# Varying a nanobody against ribonuclease VapC

A surface that mixes hydrophobic side chains, charges of both signs and exposed backbone poses a chemical problem: a binder must cover the oily parts while compensating the polar groups for the water they lose. The target here, ribonuclease VapC from Alphaproteobacteria, presents such a surface to a nanobody.

Target sequence: MSDPLLLDTCAVIWIANDEAISKESREAIAAALTADDPVYVSPISAWEVGLLAARRRISLRMSPEKWFDRLLGAPGLRLAEMSPNVLIASSFLPGETPADPADRIILATARELDLRIVTRDRRLLAYADSGYCRALAC

Starting nanobody: EVQLVESGGGLVQPGRSLTLSCAASGFDYDVNPDGWYRQAPGKQRELVAAIWVDFPVYADSVKGRFTISRDNAKNSIYLQMNSLRPEDTALYYCAAKVSRSGEYYWGQGTQVTVSS

Predicted structure:
């Protein structure tokens, strides 16, 4: 049995650039693909990738627009819906929540769509440990 | 109009290897082949392998035996299939997903038959 996954921005960058990720994350991705379950990326990650590239915190082999377009053209990946309901829910998350808006939108997306977040962000992992969502360290 | 052309299929004995190729012709704007699917008789089409930008992903059934690769200069992808098994018998399709629409372009497929 597999879980549908949601990659946070750092995870999507590391995966798309063929950087090392945990064995557990590789297995979860393979399981999702085998079950024909999509792996989701949030539109907020496009904003974050653009910002990181503009600040020269990441290097891309093409423009951020073309890079993200190639990502969305990848079989098995799907863009998660960022509806008004998800955005509003990001302001009403239960428990101790991260202050960063992108993190809050990722959390709200995972909760609304019942997705497991693949991330290395300690704040997201801590939130999941509190029981309000599911996560997998990559 | 974009056309995807697969090649390299054939009849082989279990344990042998094959290399599949897929080239895109026509236009290369939004349509880049990034994945291999297969369909066995009586089964639904399934994803075998894909390249997520530079990251290869594989279905569990082929992990460790198949390798996907890409030649960007030729707008081509390849599937190296090692240690072939009878259950790998299928029509293998090259796929390109249009990022804007989510629509898939498919080739005609190349048959791989693994039997004693």
């Amino acid at each position: 049995m597999s879980d549908p996954l949601l990659l946070d921005t750092c995870a999507v960058i590391w995966i798309a650039n063929d950087e090392a990720i945990s064995k557990e994350s590789r297995e979860a991705i393979a399981a999702a693909l085998t079950a024909d379950d999509p792996v989701y990326v949030s539109p907020i990650s496009a904003w974050e990738v653009g910002l990181l590239a503009a600040r020269r915190r990441i290097s891309l082999r093409m423009s951020p627009e073309k890079w993200f377009d190639r990502l969305l053209g990848a079989p098995g990946l799907r863009l998660a819906e960022m509806s008004p309901n998800v955005l509003i829910a990001s302001s009403f998350l239960p428990g101790e929540t991260p202050a960063d808006p992108a993190d809050r939108i990722i959390l709200a997306t995972a909760r609304e769509l019942d997705l497991r977040i693949v991330t290395r962000d300690r704040r997201l992992l801590a939130y999941a440990d509190s029981g309000y969502c599911r996560a997998l360290a990559c | 109009e974009v056309q995807l052309v697969e090649s390299g299929g054939g009849l082989v004995q279990p344990g042998r290897s094959l290399t599949l190729s897929c080239a895109a012709s026509g236009f290369d704007y939004d349509v880049n082949p990034d994945g291999w699917y297969r369909q066995a008789p009586g089964k639904q089409r399934e994803l075998v392998a894909a390249i997520w930008v530079d990251f290869p992903v594989y279905a569990d059934s082929v992990k460790g035996r198949f390798t996907i690769s890409r030649d960007n200069a030729k707008n081509s992808i390849y599937l190296q299939m090692n240690s072939l098994r009878p259950e790998d018998t299928a029509l293998y399709y090259c796929a390109a997903k249009v990022s804007r629409s989510g629509e898939y372009y498919w080739g005609q497929g190349t048959q791989v038959t693994v039997s004693s």

Every structure and binding verdict here comes from computation rather than experiment. Residues are numbered sequentially along each chain, not by an antibody scheme. Each trial is compared with the template, the best design so far.

## Trial 1: F55M+P56K

Is the F55M+P56K variant predicted to be the better binder here?

Result: No, predicted worse. In CDR2, Phe55 rests against the target's Ile15, Asp18 and Arg26, whereas Met55 meets Arg26 and Ile29. Lys56 finds no steady partner. The salt bridge from binder Asp34 to target Arg70 also disappears, which may contribute.

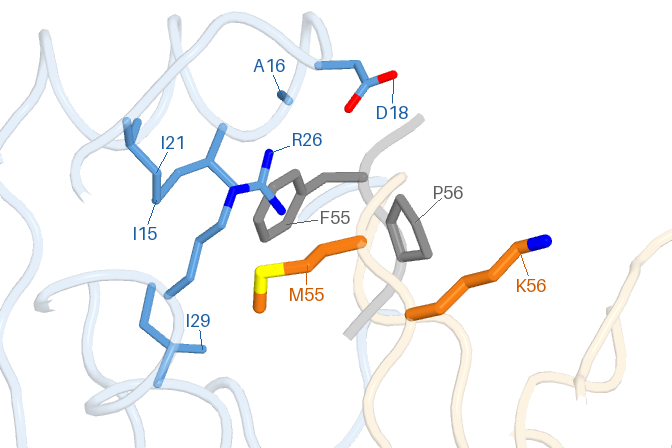
F55M+P56K, with old side chains in gray, new ones in orange and target residues, including Ile15, Asp18, Arg26 and Ile29, in blue. These views use one predicted model apiece and draw its polar contacts as dashes; the discussion ignores those that don't recur across predictions.

## Trial 2: D30H

In which direction, if any, does D30H move binding?

Result: Upward: predicted binding improves. Asp30 in CDR1 puts a negative charge near the target's Asp69, while His30 forms a hydrogen bond with it. Trading repulsion for a polar partnership probably explains the gain. D30H enters the template.

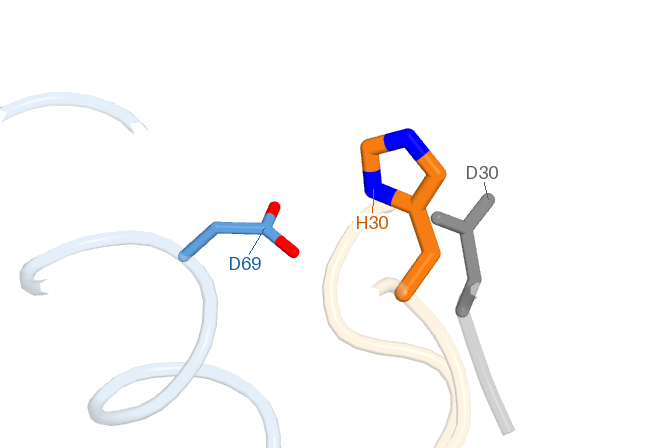
D30H beside target Asp69.

## Trial 3: Y29S+V98S

What consequence does Y29S+V98S have for binding?

Result: Binding is predicted to become stronger. Tyr29 in CDR1 lies against the target's Lys66 and Asp69, but Ser29 only grazes Asp69. In CDR3, Val98 has no steady contact, and Ser98 just brushes target Leu72. Binder Tyr104 gains a hydrogen bond to the backbone of target Gly76, so the benefit may be indirect. Both substitutions are carried forward.

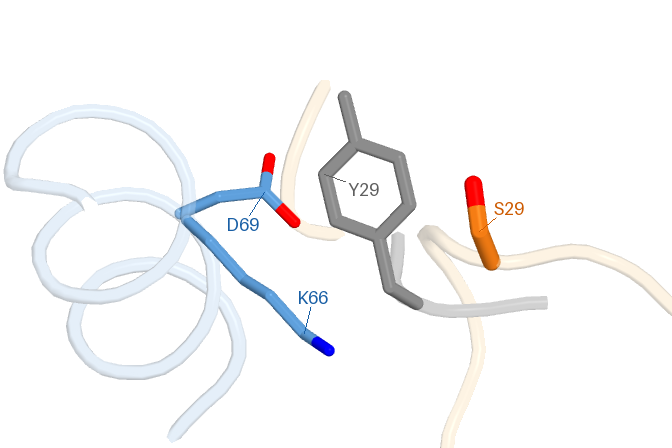
Y29S near target Lys66 and Asp69.

## Trial 4: P56N+S99Y

Is P56N+S99Y predicted to bind better than the template?

Result: No, predicted far worse. Tyr99 in CDR3 still touches the target's Asp69 and Leu72, but the hydrogen bonds to Asp69 from binder Ser99 and His30 are gone. The ring may disturb this polar cluster, although Asn56, which makes no lasting contact, could also matter by removing a rigid proline from CDR2.

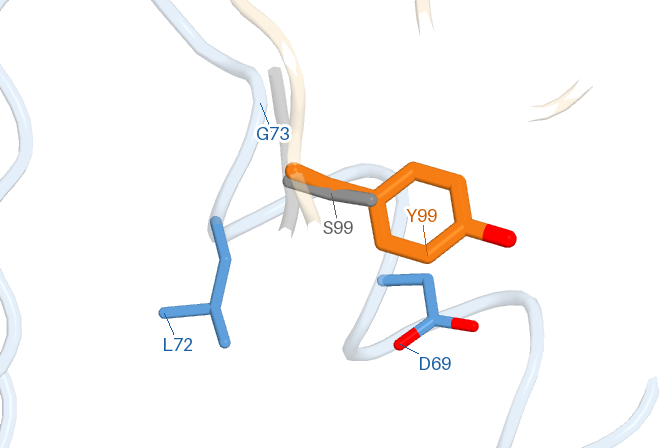
S99Y with target Asp69, Leu72 and Gly73.

## Trial 5: D54I+K97L

Which way, if at all, does binding change with D54I+K97L?

Result: Downward: predicted binding deteriorates sharply. Asp54 in CDR2 forms a salt bridge with target Arg61, and Lys97 in CDR3 hydrogen-bonds to the backbone of target Leu72, Ala74 and Leu77. Hydrocarbon side chains can do neither job. The variant cannot be placed reliably on the target, so its contacts are unknown.

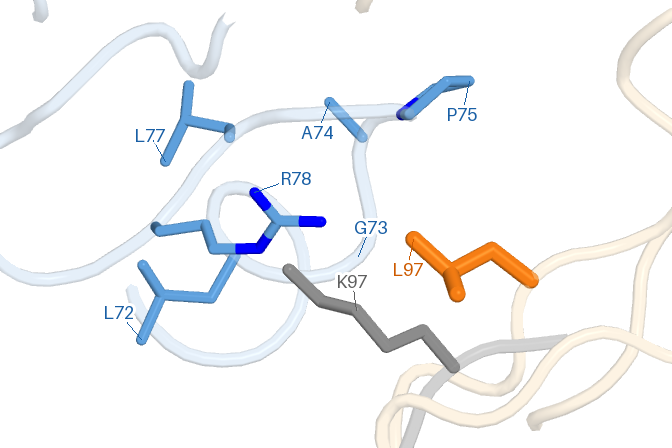
K97L with target residues including Leu72, Ala74 and Leu77.

## Trial 6: N32E+D34Y

What does N32E+D34Y do to binding?

Result: Modelled binding becomes weaker. In the template's CDR1, Asn32 leans on target Arg70 and Asp34 pairs with its charge. Glu32 makes no steady contact, Tyr34 keeps only the contact with target Pro75, and the binder shifts. An acid at position 32 apparently does not replace the one removed from 34.

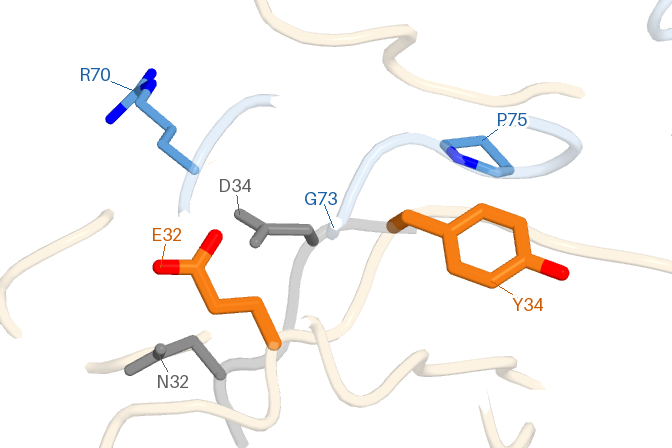
N32E+D34Y with target Arg70, Gly73 and Pro75.

## Trial 7: K97V+S99N

Is K97V+S99N expected to make a better binder?

Result: No, predicted much worse. Val97 touches the target's Gly73 and Pro75 but loses the lysine's hydrogen bonds. Asn99 bonds to the backbone of target Asp69, while binder His30 loses its bond to that residue. The missing lysine is a plausible cause, though this pair does not isolate it.

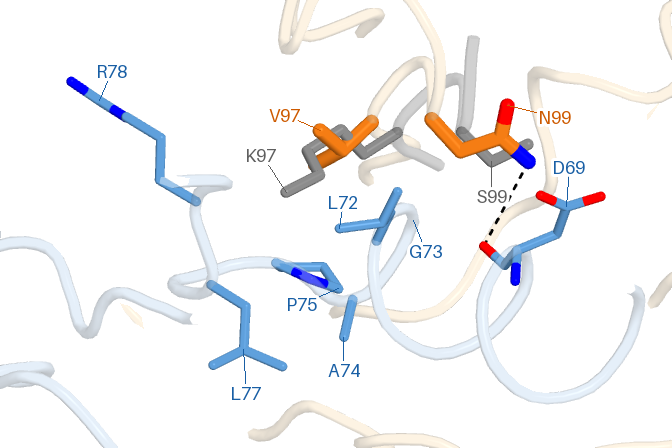
K97V+S99N with target residues including Asp69, Leu72, Gly73 and Pro75.

## Trial 8: D34W

In which direction, if any, does D34W shift binding?

Result: Downward: computed binding deteriorates greatly. Tryptophan cannot reproduce the salt bridge to target Arg70, and it may be too bulky beside target Pro75. This remains an inference, since no dependable bound arrangement emerges.

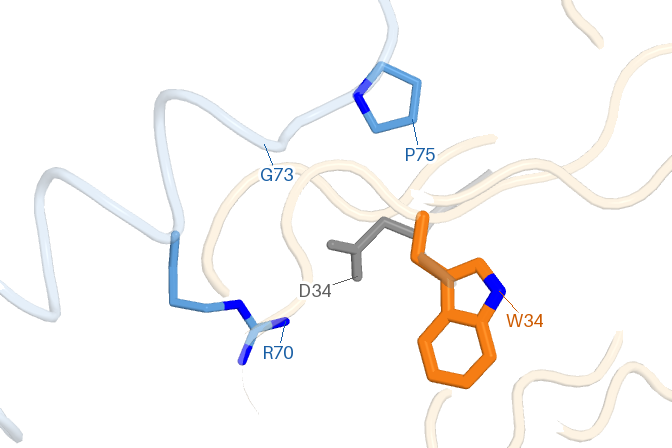
D34W laid onto the template's pose, with target Arg70, Gly73 and Pro75.

## Trial 9: V53W

How does V53W affect binding?

Result: Predicted binding becomes far weaker. Val53 in CDR2 sits against the target's Ala16, Arg70 and Leu71, and Trp53 also reaches Ile15 and Trp67. However, binder Asp34 loses its salt bridge, and binder Asp54 its backbone hydrogen bond with target Ala16. The large ring seems to gain packing at the expense of polar interactions.

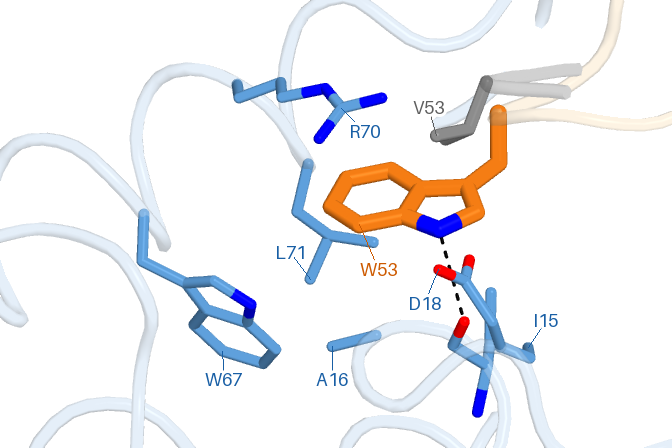
V53W, with the old binder laid onto the new pose, near target Ile15, Ala16, Trp67, Arg70 and Leu71.

## Trial 10: F55R+A59H

Is the F55R+A59H variant predicted to be the better binder?

Result: Yes, predicted better. Where Phe55 offers only packing, Arg55 forms a salt bridge with target Asp18 and hydrogen-bonds to the backbone of Trp14 and Asn17, while still touching Ile15. Also in CDR2, His59 settles against target Thr34, which Ala59 hardly reaches. These gains appear to outweigh the loss of binder Asp54's backbone bond to target Ala16. Both substitutions join the template, their separate shares unknown.

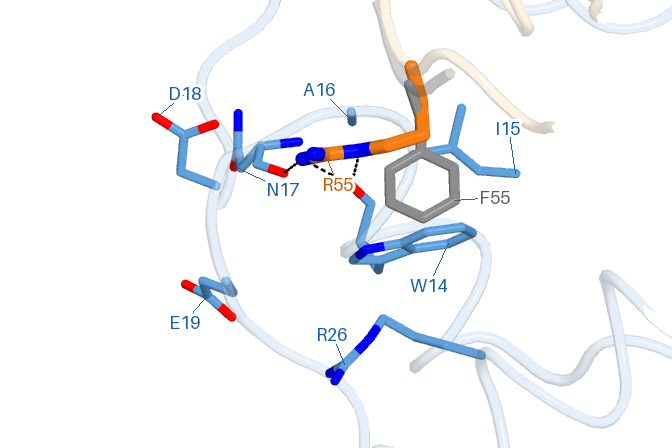
F55R with target residues including Trp14, Ile15, Asn17 and Asp18.

## Trial 11: S98I

Which way, if at all, does S98I move binding?

Result: Downward: predicted binding falls steeply. Ser98 only brushes target Leu72, and Ile98 has no steady partner. Yet the binder shifts, losing His30's hydrogen bond and Asp34's salt bridge. Direct contacts do not explain this; a branched hydrophobic residue may alter how CDR3 sits.

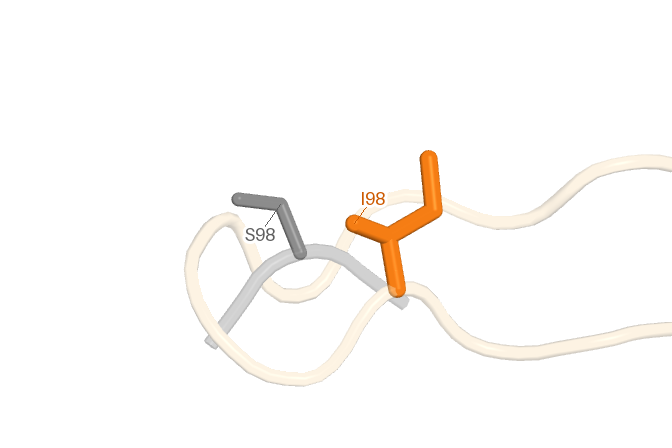
S98I, with no target residue close enough to be drawn.

## Trial 12: K97M

What consequence does K97M have for binding?

Result: Binding is predicted to become much weaker, and the variant has no trustworthy placement. Methionine approximates lysine's length but lacks its charged amino group. This single substitution suggests that reach is insufficient without hydrogen bonds to the target's backbone.

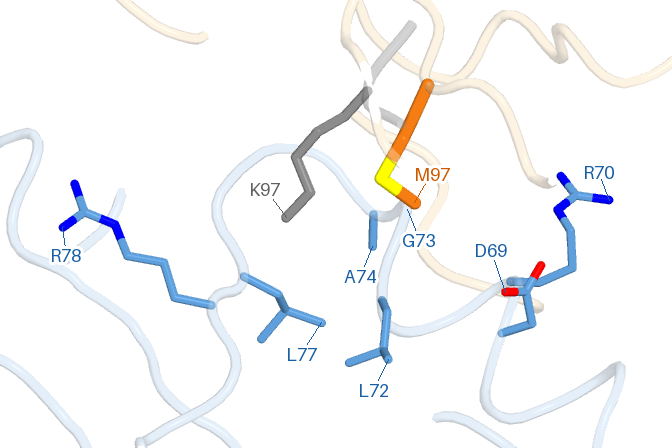
K97M laid onto the template's pose, near target Leu72, Gly73, Ala74 and Leu77.

## Trial 13: D34N+H59A

Is D34N+H59A expected to outperform the template?

Result: No, predicted worse. Asn34 keeps aspartate's shape and its contact with target Pro75, but cannot form the salt bridge to target Arg70. Restoring Ala59 gives up most of the contact with target Thr34. Either loss could contribute.

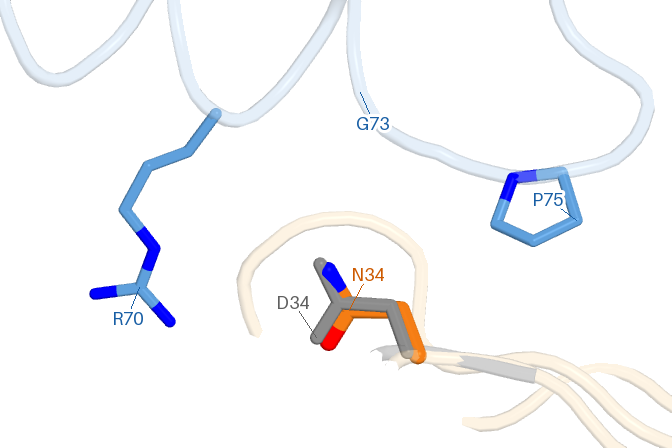
D34N with target Arg70, Gly73 and Pro75.

## Trial 14: W52I+R55K

In which direction, if any, does binding change with W52I+R55K?

Result: Downward: modelled binding deteriorates. Trp52 in CDR2 lies among the target's Trp14, Ile15, Ile29, Leu33, Val39, Ala74 and Leu77, and hydrogen-bonds to the backbone of Pro75. Of these, Ile52 retains only Ile15, Ala74 and Leu77. Lys55 preserves the salt bridge to target Asp18 but not arginine's bonds to the backbone. Reduced packing and lost hydrogen bonds may both matter.

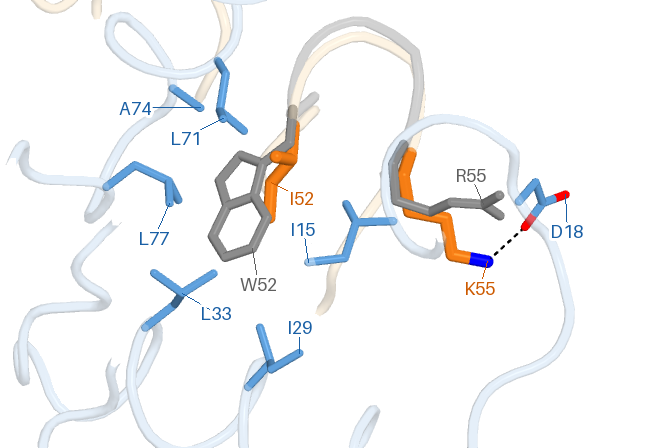
W52I+R55K with target residues including Ile15, Asp18, Ile29, Leu33 and Leu77.

## Trial 15: K97N

What does K97N do to binding?

Result: Predicted binding becomes far weaker. Asn97 still bonds to the backbone of target Leu72, but no longer to Ala74 or Leu77. A short, neutral donor seems a poor stand-in for lysine's long, charged side chain.

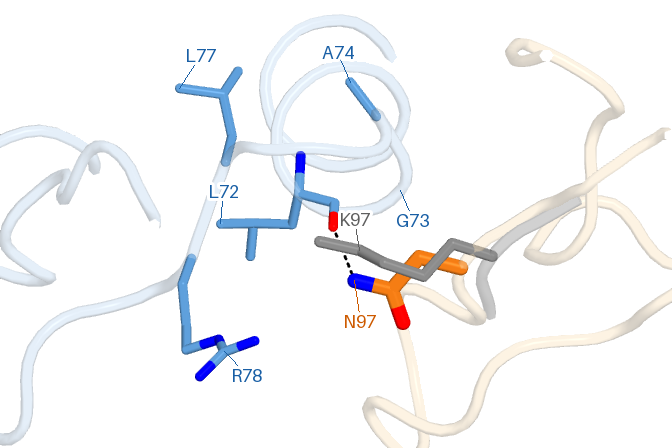
K97N with target residues including Leu72, Ala74 and Leu77.

## The resulting design

The overall best design carries Y29S+D30H+F55R+A59H+V98S. It is predicted to bind far better than the start, and its interface is modelled with confidence.

Final nanobody: EVQLVESGGGLVQPGRSLTLSCAASGFDSHVNPDGWYRQAPGKQRELVAAIWVDRPVYHDSVKGRFTISRDNAKNSIYLQMNSLRPEDTALYYCAAKSSRSGEYYWGQGTQVTVSS

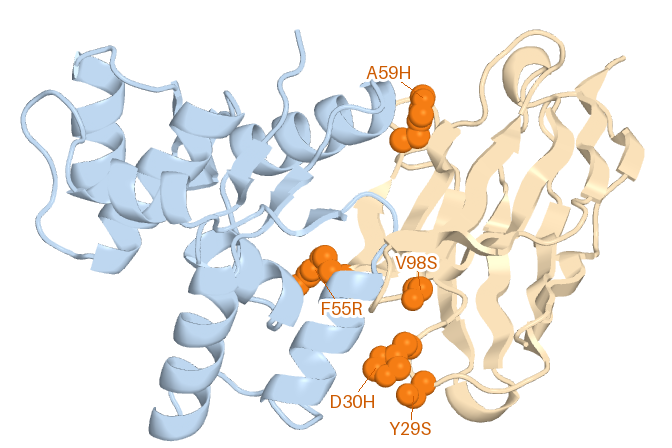
The whole final complex, with the target in pale blue, the binder in pale orange and side chains that differ from the start as orange spheres.

## What this target wants from a binder

The predictions favor a hydrophobic center surrounded by well-matched polar groups. Binder Trp52 covers the target's oily patch, with compact Val53 beside it. Binder Lys97 supplies a long, charged donor to the backbone of target Leu72, Ala74 and Leu77, and binder Asp34 supplies a negative charge to target Arg70. Every variant that replaces either of these two is predicted to bind worse.

Around them, the predictions favor binder His30 over an acid next to target Asp69. On evidence from paired substitutions, they also favor Arg55 facing target Asp18, His59 against target Thr34, and small serines at binder positions 29 and 99.

The changes to avoid in the binder are removing the charge at 34 or 97, placing a bulky ring at 53, and putting isoleucine in place of Ser98. In these models, extra packing is a poor trade when it costs the surrounding salt bridges and hydrogen bonds.